How does a binder grip a site where greasy side chains, bare backbone and positive charges lie side by side? Hydrophobic groups favor burial, but any polar group buried with them gives up water and needs a new partner. That is the problem posed by this peptide methionine sulfoxide reductase from Flavobacteriaceae, and our binder is a nanobody. Every structure and outcome here comes from computer prediction, and none from experiment.

Target sequence: MMLPYLNSIPEGFCKGFYNKTPYRITKQIFNKGKSGKIFAEASDGSDFISLNYYITKRGFLLKPCEMASEKVVHFLRNITLCNETLSRENHLQK

Starting nanobody: EVQLVESGGGLVQTGGSLRLSCTASGSISSLDEMGWYRQVPGTQYELVAGITSSGRTYYEDSVKGRFTISRDNAKNTLYLQMNSLKPEDTGMYYCAGWYRSILFLSWGQGTQVTVSS

The two are predicted to dock like this:
């Protein structure tokens, strides 16, 4: 399920790898954690990821910003963060 | 979208057992995945255990061997058998269902599990 992948990305700036390409990743958190935005850009400018998310009393909603749901889901499931230990990823079965 | 209601939480001593239940208002076979999350107030929601539509299960490392997730499609119910409970298992436990097509994780209002020493 998607929430652990989202939570593994720290607030603010971090770097990671996706499809063997470095990405710069920014996570902004709003409304005391009830919503947020993730923007990621390949360091060579070839690609980007943009999504919002919302946490409500009924659940968690992930909204890609004018891109395919599969693109965003694949990115979140497969990003390797440079500033975090690999042990976080080992707790999330792929 | 189905509605999920958790039950079976309570106060139990270290080493005890609890069985959590999650009843759905409709067919759970429409969900791509189901699972249990837990939260201590002021912390992130943590995945405890999950089950895919094909029946494959997965667990957080800290609960492996102690917790068992299962489901009964005929009863539209998800279960979490929790054995050898520890104080660090204390938290609010949420039953969750994943709708892949709309990227939505539905959850209930939760059931409190408190493990005393």
């Amino acid at each position: 399920m998607m929430l652990p992948y989202l939570n593994s990305i720290p607030e603010g700036f971090c770097k990671g790898f996706y499809n063997k390409t470095p990405y710069r990743i920014t996570k902004q958190i709003f409304n005391k954690g009830k919503s947020g935005k993730i923007f990621a850009e390949a360091s060579d400018g070839s690609d980007f990821i943009s999504l919002n998310y919302y946490i409500t009393k009924r659940g968690f909603l992930l909204k890609p910003c004018e891109m395919a749901s599969e693109k965003v889901v694949h990115f979140l499931r497969n990003i390797t963060l440079c500033n975090e230990t690999l042990s976080r990823e080992n707790h999330l079965q792929k | 979208e189905v509605q999920l209601v958790e039950s079976g939480g309570g106060l139990v001593q270290t080493g005890g057992s609890l069985r959590l239940s999650c009843t759905a208002s409709g067919s759970i076979s429409s969900l791509d995945e189901m699972g249990w999350y837990r939260q201590v107030p002021g912390t992130q929601y943590e995945l405890v255990a999950g089950i895919t539509s094909s029946g494959r299960t997965y667990y957080e490392d800290s609960v492996k061997g102690r917790f068992t997730i299962s489901r009964d499609n005929a009863k539209n119910t998800l279960y979490l058998q929790m054995n050898s409970l520890k104080p660090e298992d204390t938290g609010m436990y949420y039953c969750a269902g994943w709708y892949r097509s709309i990227l939505f994780l539905s959850w209930g209002q939760g059931t409190q599990v408190t493990v005393s020493s």

Residues are numbered sequentially along each chain, without an antibody numbering scheme. At the start, the binder's CDR3 loop pairs backbone to backbone with the target strand carrying F60 and L62, while framework residues meet the target's N-terminal stretch, including M1, L3 and P4.

## Y59S in CDR2

What does Y59S do, given that the binder's Y59 has no lasting contact with the target? The modelled interface improves, and the change is kept. Serine makes no lasting contact either, so the contacts leave this gain unexplained.

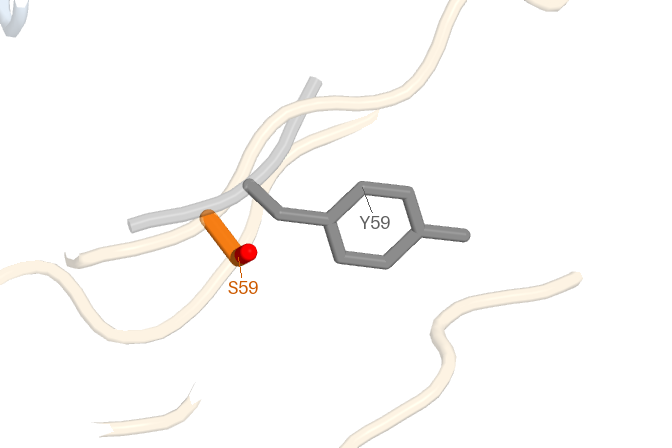
Y59S, with no target residue near enough to draw; close-ups show the old side chain in gray, the new in orange and target residues in blue. The close-ups each come from a single predicted structure, whose polar contacts are dashed; the description keeps to bonds found in a majority of the models.

## L105E in CDR3

The binder's L105 rests against the target's M1 and F60 and shares a backbone hydrogen bond with F60. What happens when L105E puts a charge here?

The change is computed to be favorable and joins the best design so far. Glutamate keeps those contacts and adds a hydrogen bond to the backbone of the target's M2. Elsewhere, the binder's L47 gains contact with M1, while contacts with the target's N7 and V73 disappear. Glutamate probably does two jobs: its methylenes pack, and its carboxylate satisfies exposed backbone near the positively charged amino terminus.

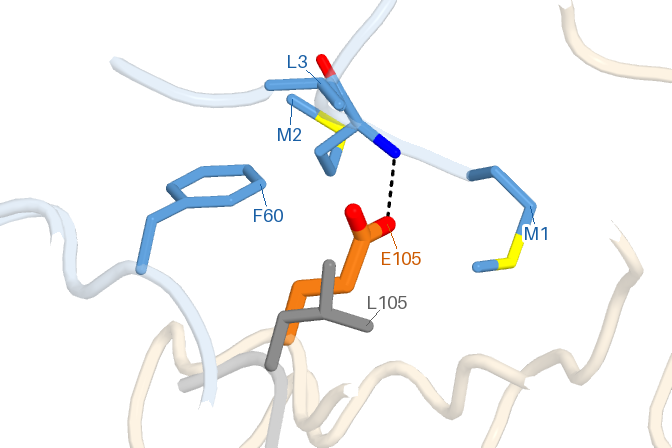
L105E beside the target's M1, M2, L3 and F60.

## E105K in CDR3

What if E105K reverses the charge that now reaches the target's M2 backbone? The modelled interface deteriorates sharply, and E105 stays. No reliable pose emerges, so there are no new contacts to read. Lysine cannot accept a hydrogen bond with its side chain, and the amino terminus may repel it.

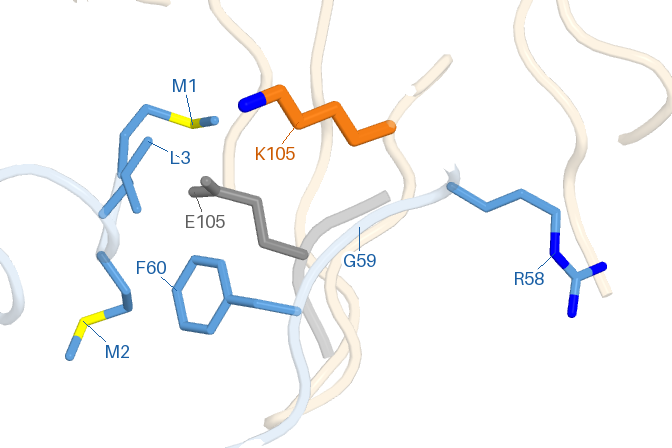
E105K overlaid on the earlier pose, with the target's M1 to L3 and R58 to F60.

## E105R in CDR3

How does E105R fare, with a broad guanidinium group replacing the glutamate that lies against the target's M1 and F60? It is computed to be highly unfavorable, and the binder cannot be placed with confidence. Arginine offers many hydrogen bond donors, but this spot seems to call for an acceptor.

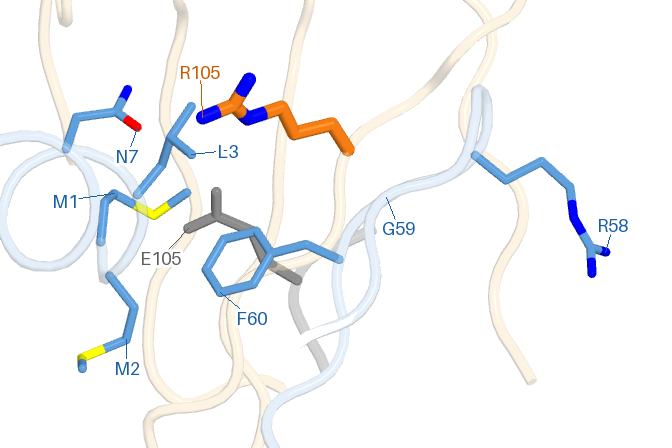
E105R superimposed on the earlier pose, near the target's M1 to L3, N7 and R58 to F60.

## E105Y in CDR3

Glutamate both packs and hydrogen bonds at the target's N-terminus, so what of E105Y, which offers a ring and a hydroxyl? The modelled interface deteriorates greatly, leaving no dependable pose. A rigid, uncharged tyrosine probably cannot put its oxygen where the carboxylate sits.

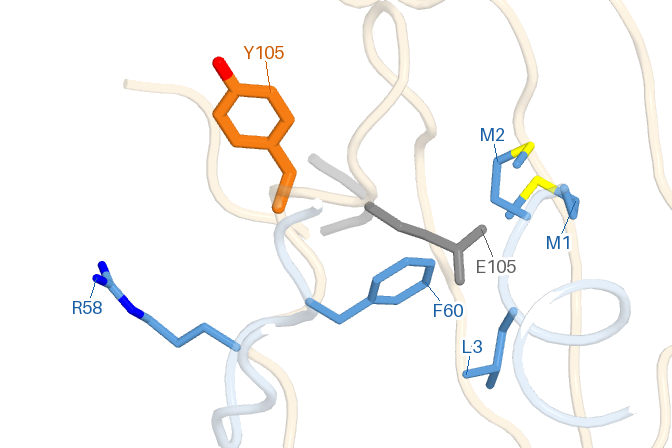
E105Y placed on the earlier pose, with the target's M1, M2, L3, R58 and F60.

## Y99S in CDR3

The binder's Y99 belongs to the main binding loop but has no persistent target contact. What follows from Y99S?

The change is computed to be favorable, so the best design so far now carries Y59S, L105E and Y99S. S99 also has no persistent contact, although the binder's F104 now meets the target's R58. The loop may settle differently, but the contacts do not establish a cause.

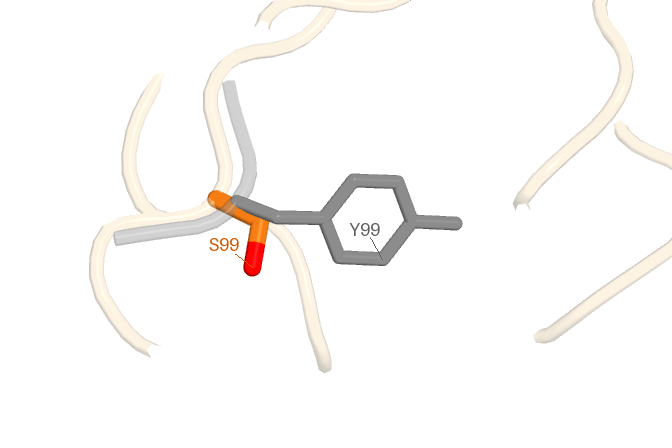
Y99S, with no target residue within drawing range.

## E105F in CDR3

The binder's E105 lies among the target's M1, M2 and F60. How does a purely hydrophobic ring do there, in E105F?

The modelled interface deteriorates markedly. Phenylalanine packs against M1, L3 and F60, but the hydrogen bond to M2 is gone. The binder's R100 also comes close to the target's R77, a like charge, and framework contacts with L3 and P4 are lost. The ring's packing apparently cannot repay these costs.

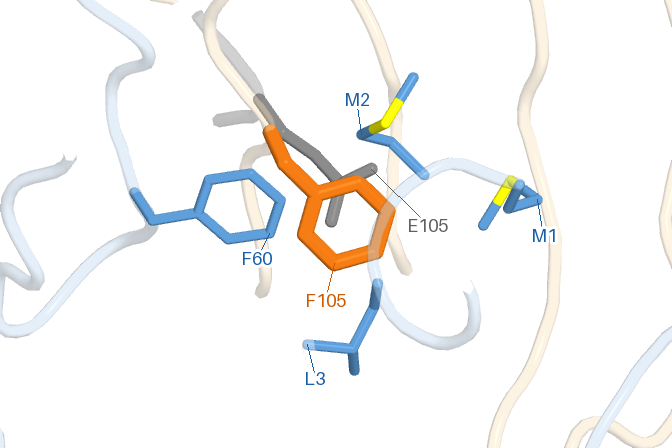
E105F among the target's M1, M2, L3 and F60.

## E105D in CDR3

E105D keeps the charge and shortens the side chain that reaches the target's M2 by one methylene. What would you expect?

It is computed to be strongly unfavorable. Aspartate retains the M1 and F60 contacts but misses the M2 backbone. The binder regains contact with the target's N7, while its Y58 loses a hydrogen bond to M1 and its W98 leaves L62. Charge alone seems insufficient without the length to deliver it.

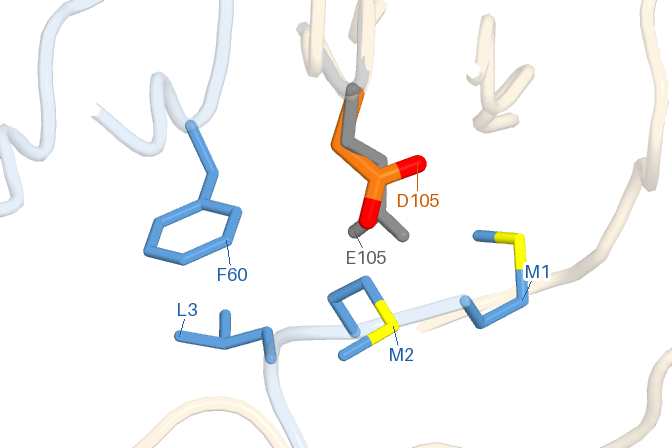
E105D next to the target's M1, M2, L3 and F60.

## Y58A in CDR2

In the best design so far, the binder's Y58 hydrogen bonds to the backbone of the target's M1. What does Y58A do?

The modelled interface is essentially unchanged, and Y58 is retained. Alanine only grazes the target's L92, and two packing contacts lapse, from the binder's E33 to M1 and its F104 to R58. The tyrosine's bond looks dispensable, perhaps because other groups already engage the terminus.

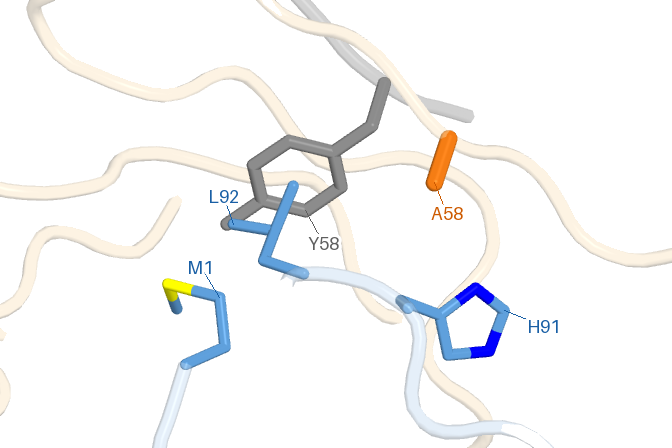
Y58A with the target's M1, H91 and L92.

## E33F in CDR1

The binder's E33 touches the target's M1, hydrogen bonds to its backbone and forms a salt bridge with R77. How does E33F compare?

The modelled interface deteriorates severely, and no trustworthy pose is found. Phenylalanine can make neither polar interaction, which is the likely cause, though its bulk may also contribute.

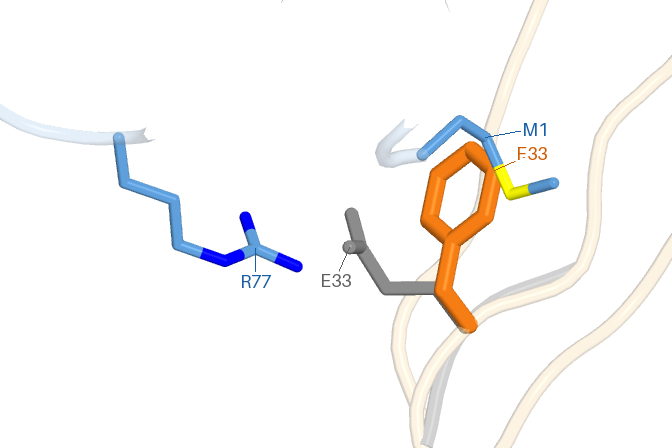
E33F overlaid on the earlier pose, beside the target's M1 and R77.

## E105L in CDR3

With both new serines present, what happens if E105L restores leucine in place of the glutamate bonded to the target's M2?

The change is computed to be very unfavorable. Leucine keeps the M1 packing and both interactions with F60, but cannot bond to M2. This mirrors L105E and suggests that the carboxylate still matters alongside the serines.

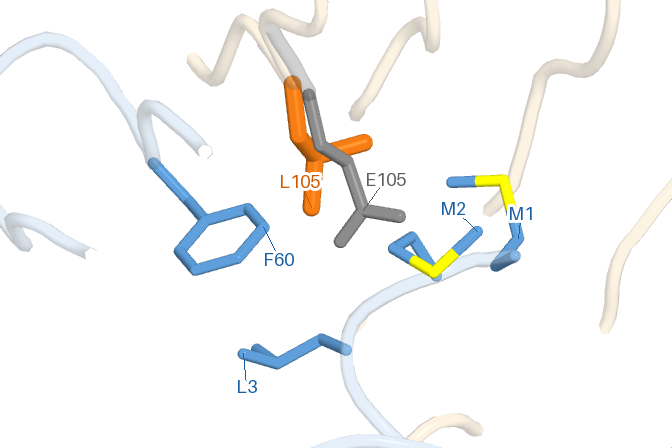
E105L against the target's M1, M2, L3 and F60.

## A96R in CDR3

The binder's small A96 only brushes the target's M1. What comes of extending it with A96R? The modelled interface deteriorates drastically, and the binder's placement becomes uncertain. Arginine may crowd the terminus, and it would bring positive charge toward both that terminus and the target's R77.

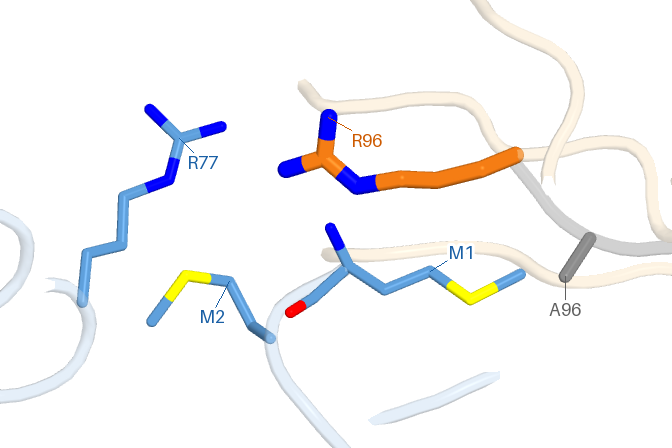
A96R superimposed on the earlier pose, with the target's M1, M2 and R77.

## I102V in CDR3

What is the effect of I102V, which trims one carbon from a binder residue in faint contact with the target's L61? The modelled interface holds about level, and I102 stays. Valine touches L61 just as lightly, so the extra carbon probably contributes little. The binder's F104 loses its R58 contact at no evident cost.

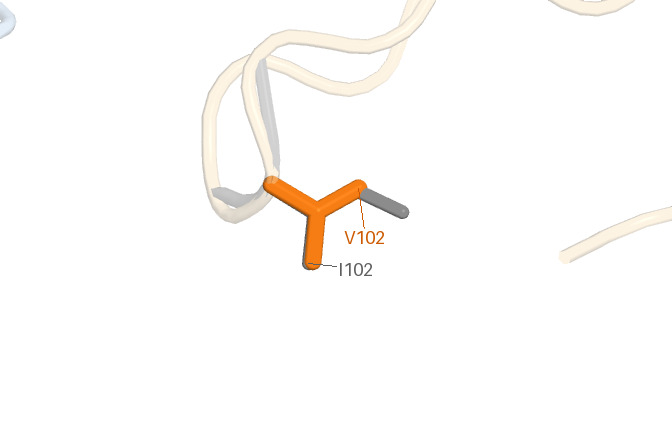
I102V, with no target residue close enough to show.

## F104E in CDR3

The binder's F104 lies across the target's R58, G59, F60 and L61. How does F104E do, offering an acid near that arginine?

It is computed to be unfavorable, though less severely than the replacements of E105. Glutamate barely reaches F60 and L61 and forms no salt bridge with R58. This stretch of strand seems to prefer a broad hydrophobic cover.

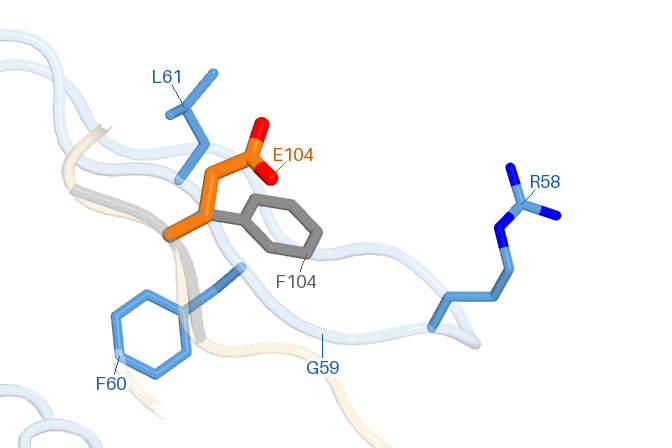
F104E alongside the target's R58, G59, F60 and L61.

## S106A in CDR3

The binder's S106 skims the target's R58 and G59. What does removing its hydroxyl with S106A do? The change is computed to be roughly neutral and is not kept. Alanine skims the same residues, suggesting that the hydroxyl matters little. The contact from the binder's F104 to R58 drops out here too.

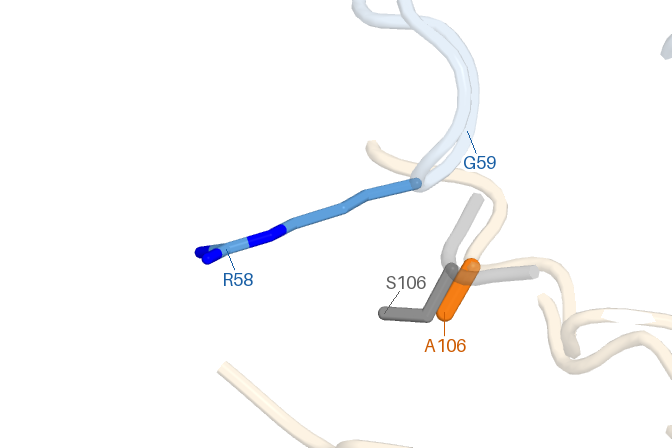
S106A near the target's R58 and G59.

## E105M in CDR3

E105M offers an unbranched, flexible side chain much like the glutamate spanning the target's M1, M2 and F60, but uncharged. How does it fare?

The modelled interface deteriorates steeply. Methionine packs against M1, M2, L3 and F60, yet makes no hydrogen bond to M2, and the binder's Y37 loses contact with L3. Every replacement here is consistent with a need for both glutamate's carboxylate and its reach.

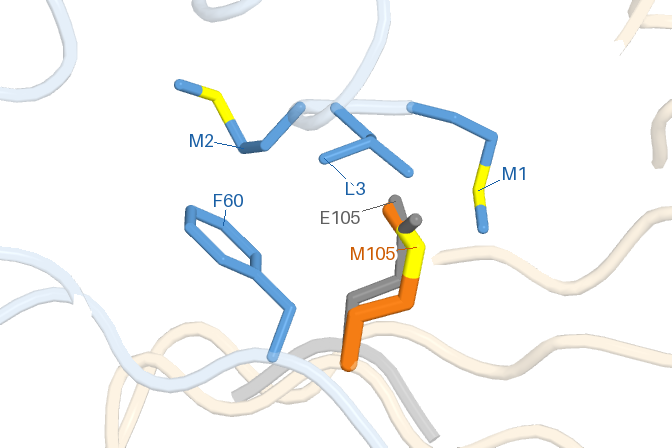
E105M amid the target's M1, M2, L3 and F60.

## What the predictions favor

The best design overall carries Y59S, Y99S and L105E. Its modelled interface is confidently placed and greatly improved over the start.

Final nanobody: EVQLVESGGGLVQTGGSLRLSCTASGSISSLDEMGWYRQVPGTQYELVAGITSSGRTYSEDSVKGRFTISRDNAKNTLYLQMNSLKPEDTGMYYCAGWSRSILFESWGQGTQVTVSS

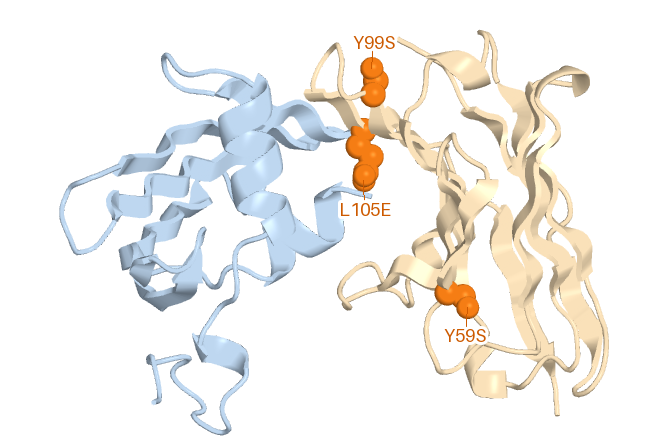
The final complex, with the target in pale blue, the binder in pale orange and side chains that differ from the start as orange spheres.

So what does this target want? At its N-terminus, the predictions favor well-placed acids on the binder: E105 reaching the M2 backbone, and E33 linking M1 to R77. This preference may depend on the chain really beginning at M1, since the sequence could be one domain of a longer protein.

Along the target strand from R58 to L62, the modelled binder pairs its backbone through L103, E105 and W107, and an aromatic ring is favored over an acid at 104. The binder's Y37, L47, W98, L103 and W107 supply further hydrophobic packing, though no step tests them. Its positions 58, 102 and 106 tolerate the smaller residues tried, and serine is favored over tyrosine at 59 and 99 for reasons that remain unclear.

The predictions argue against basic, hydrophobic, aromatic or shorter replacements for E105, against phenylalanine at 33 and against arginine at 96. They favor acids that reach the target's terminus and hydrophobic cover over its strand.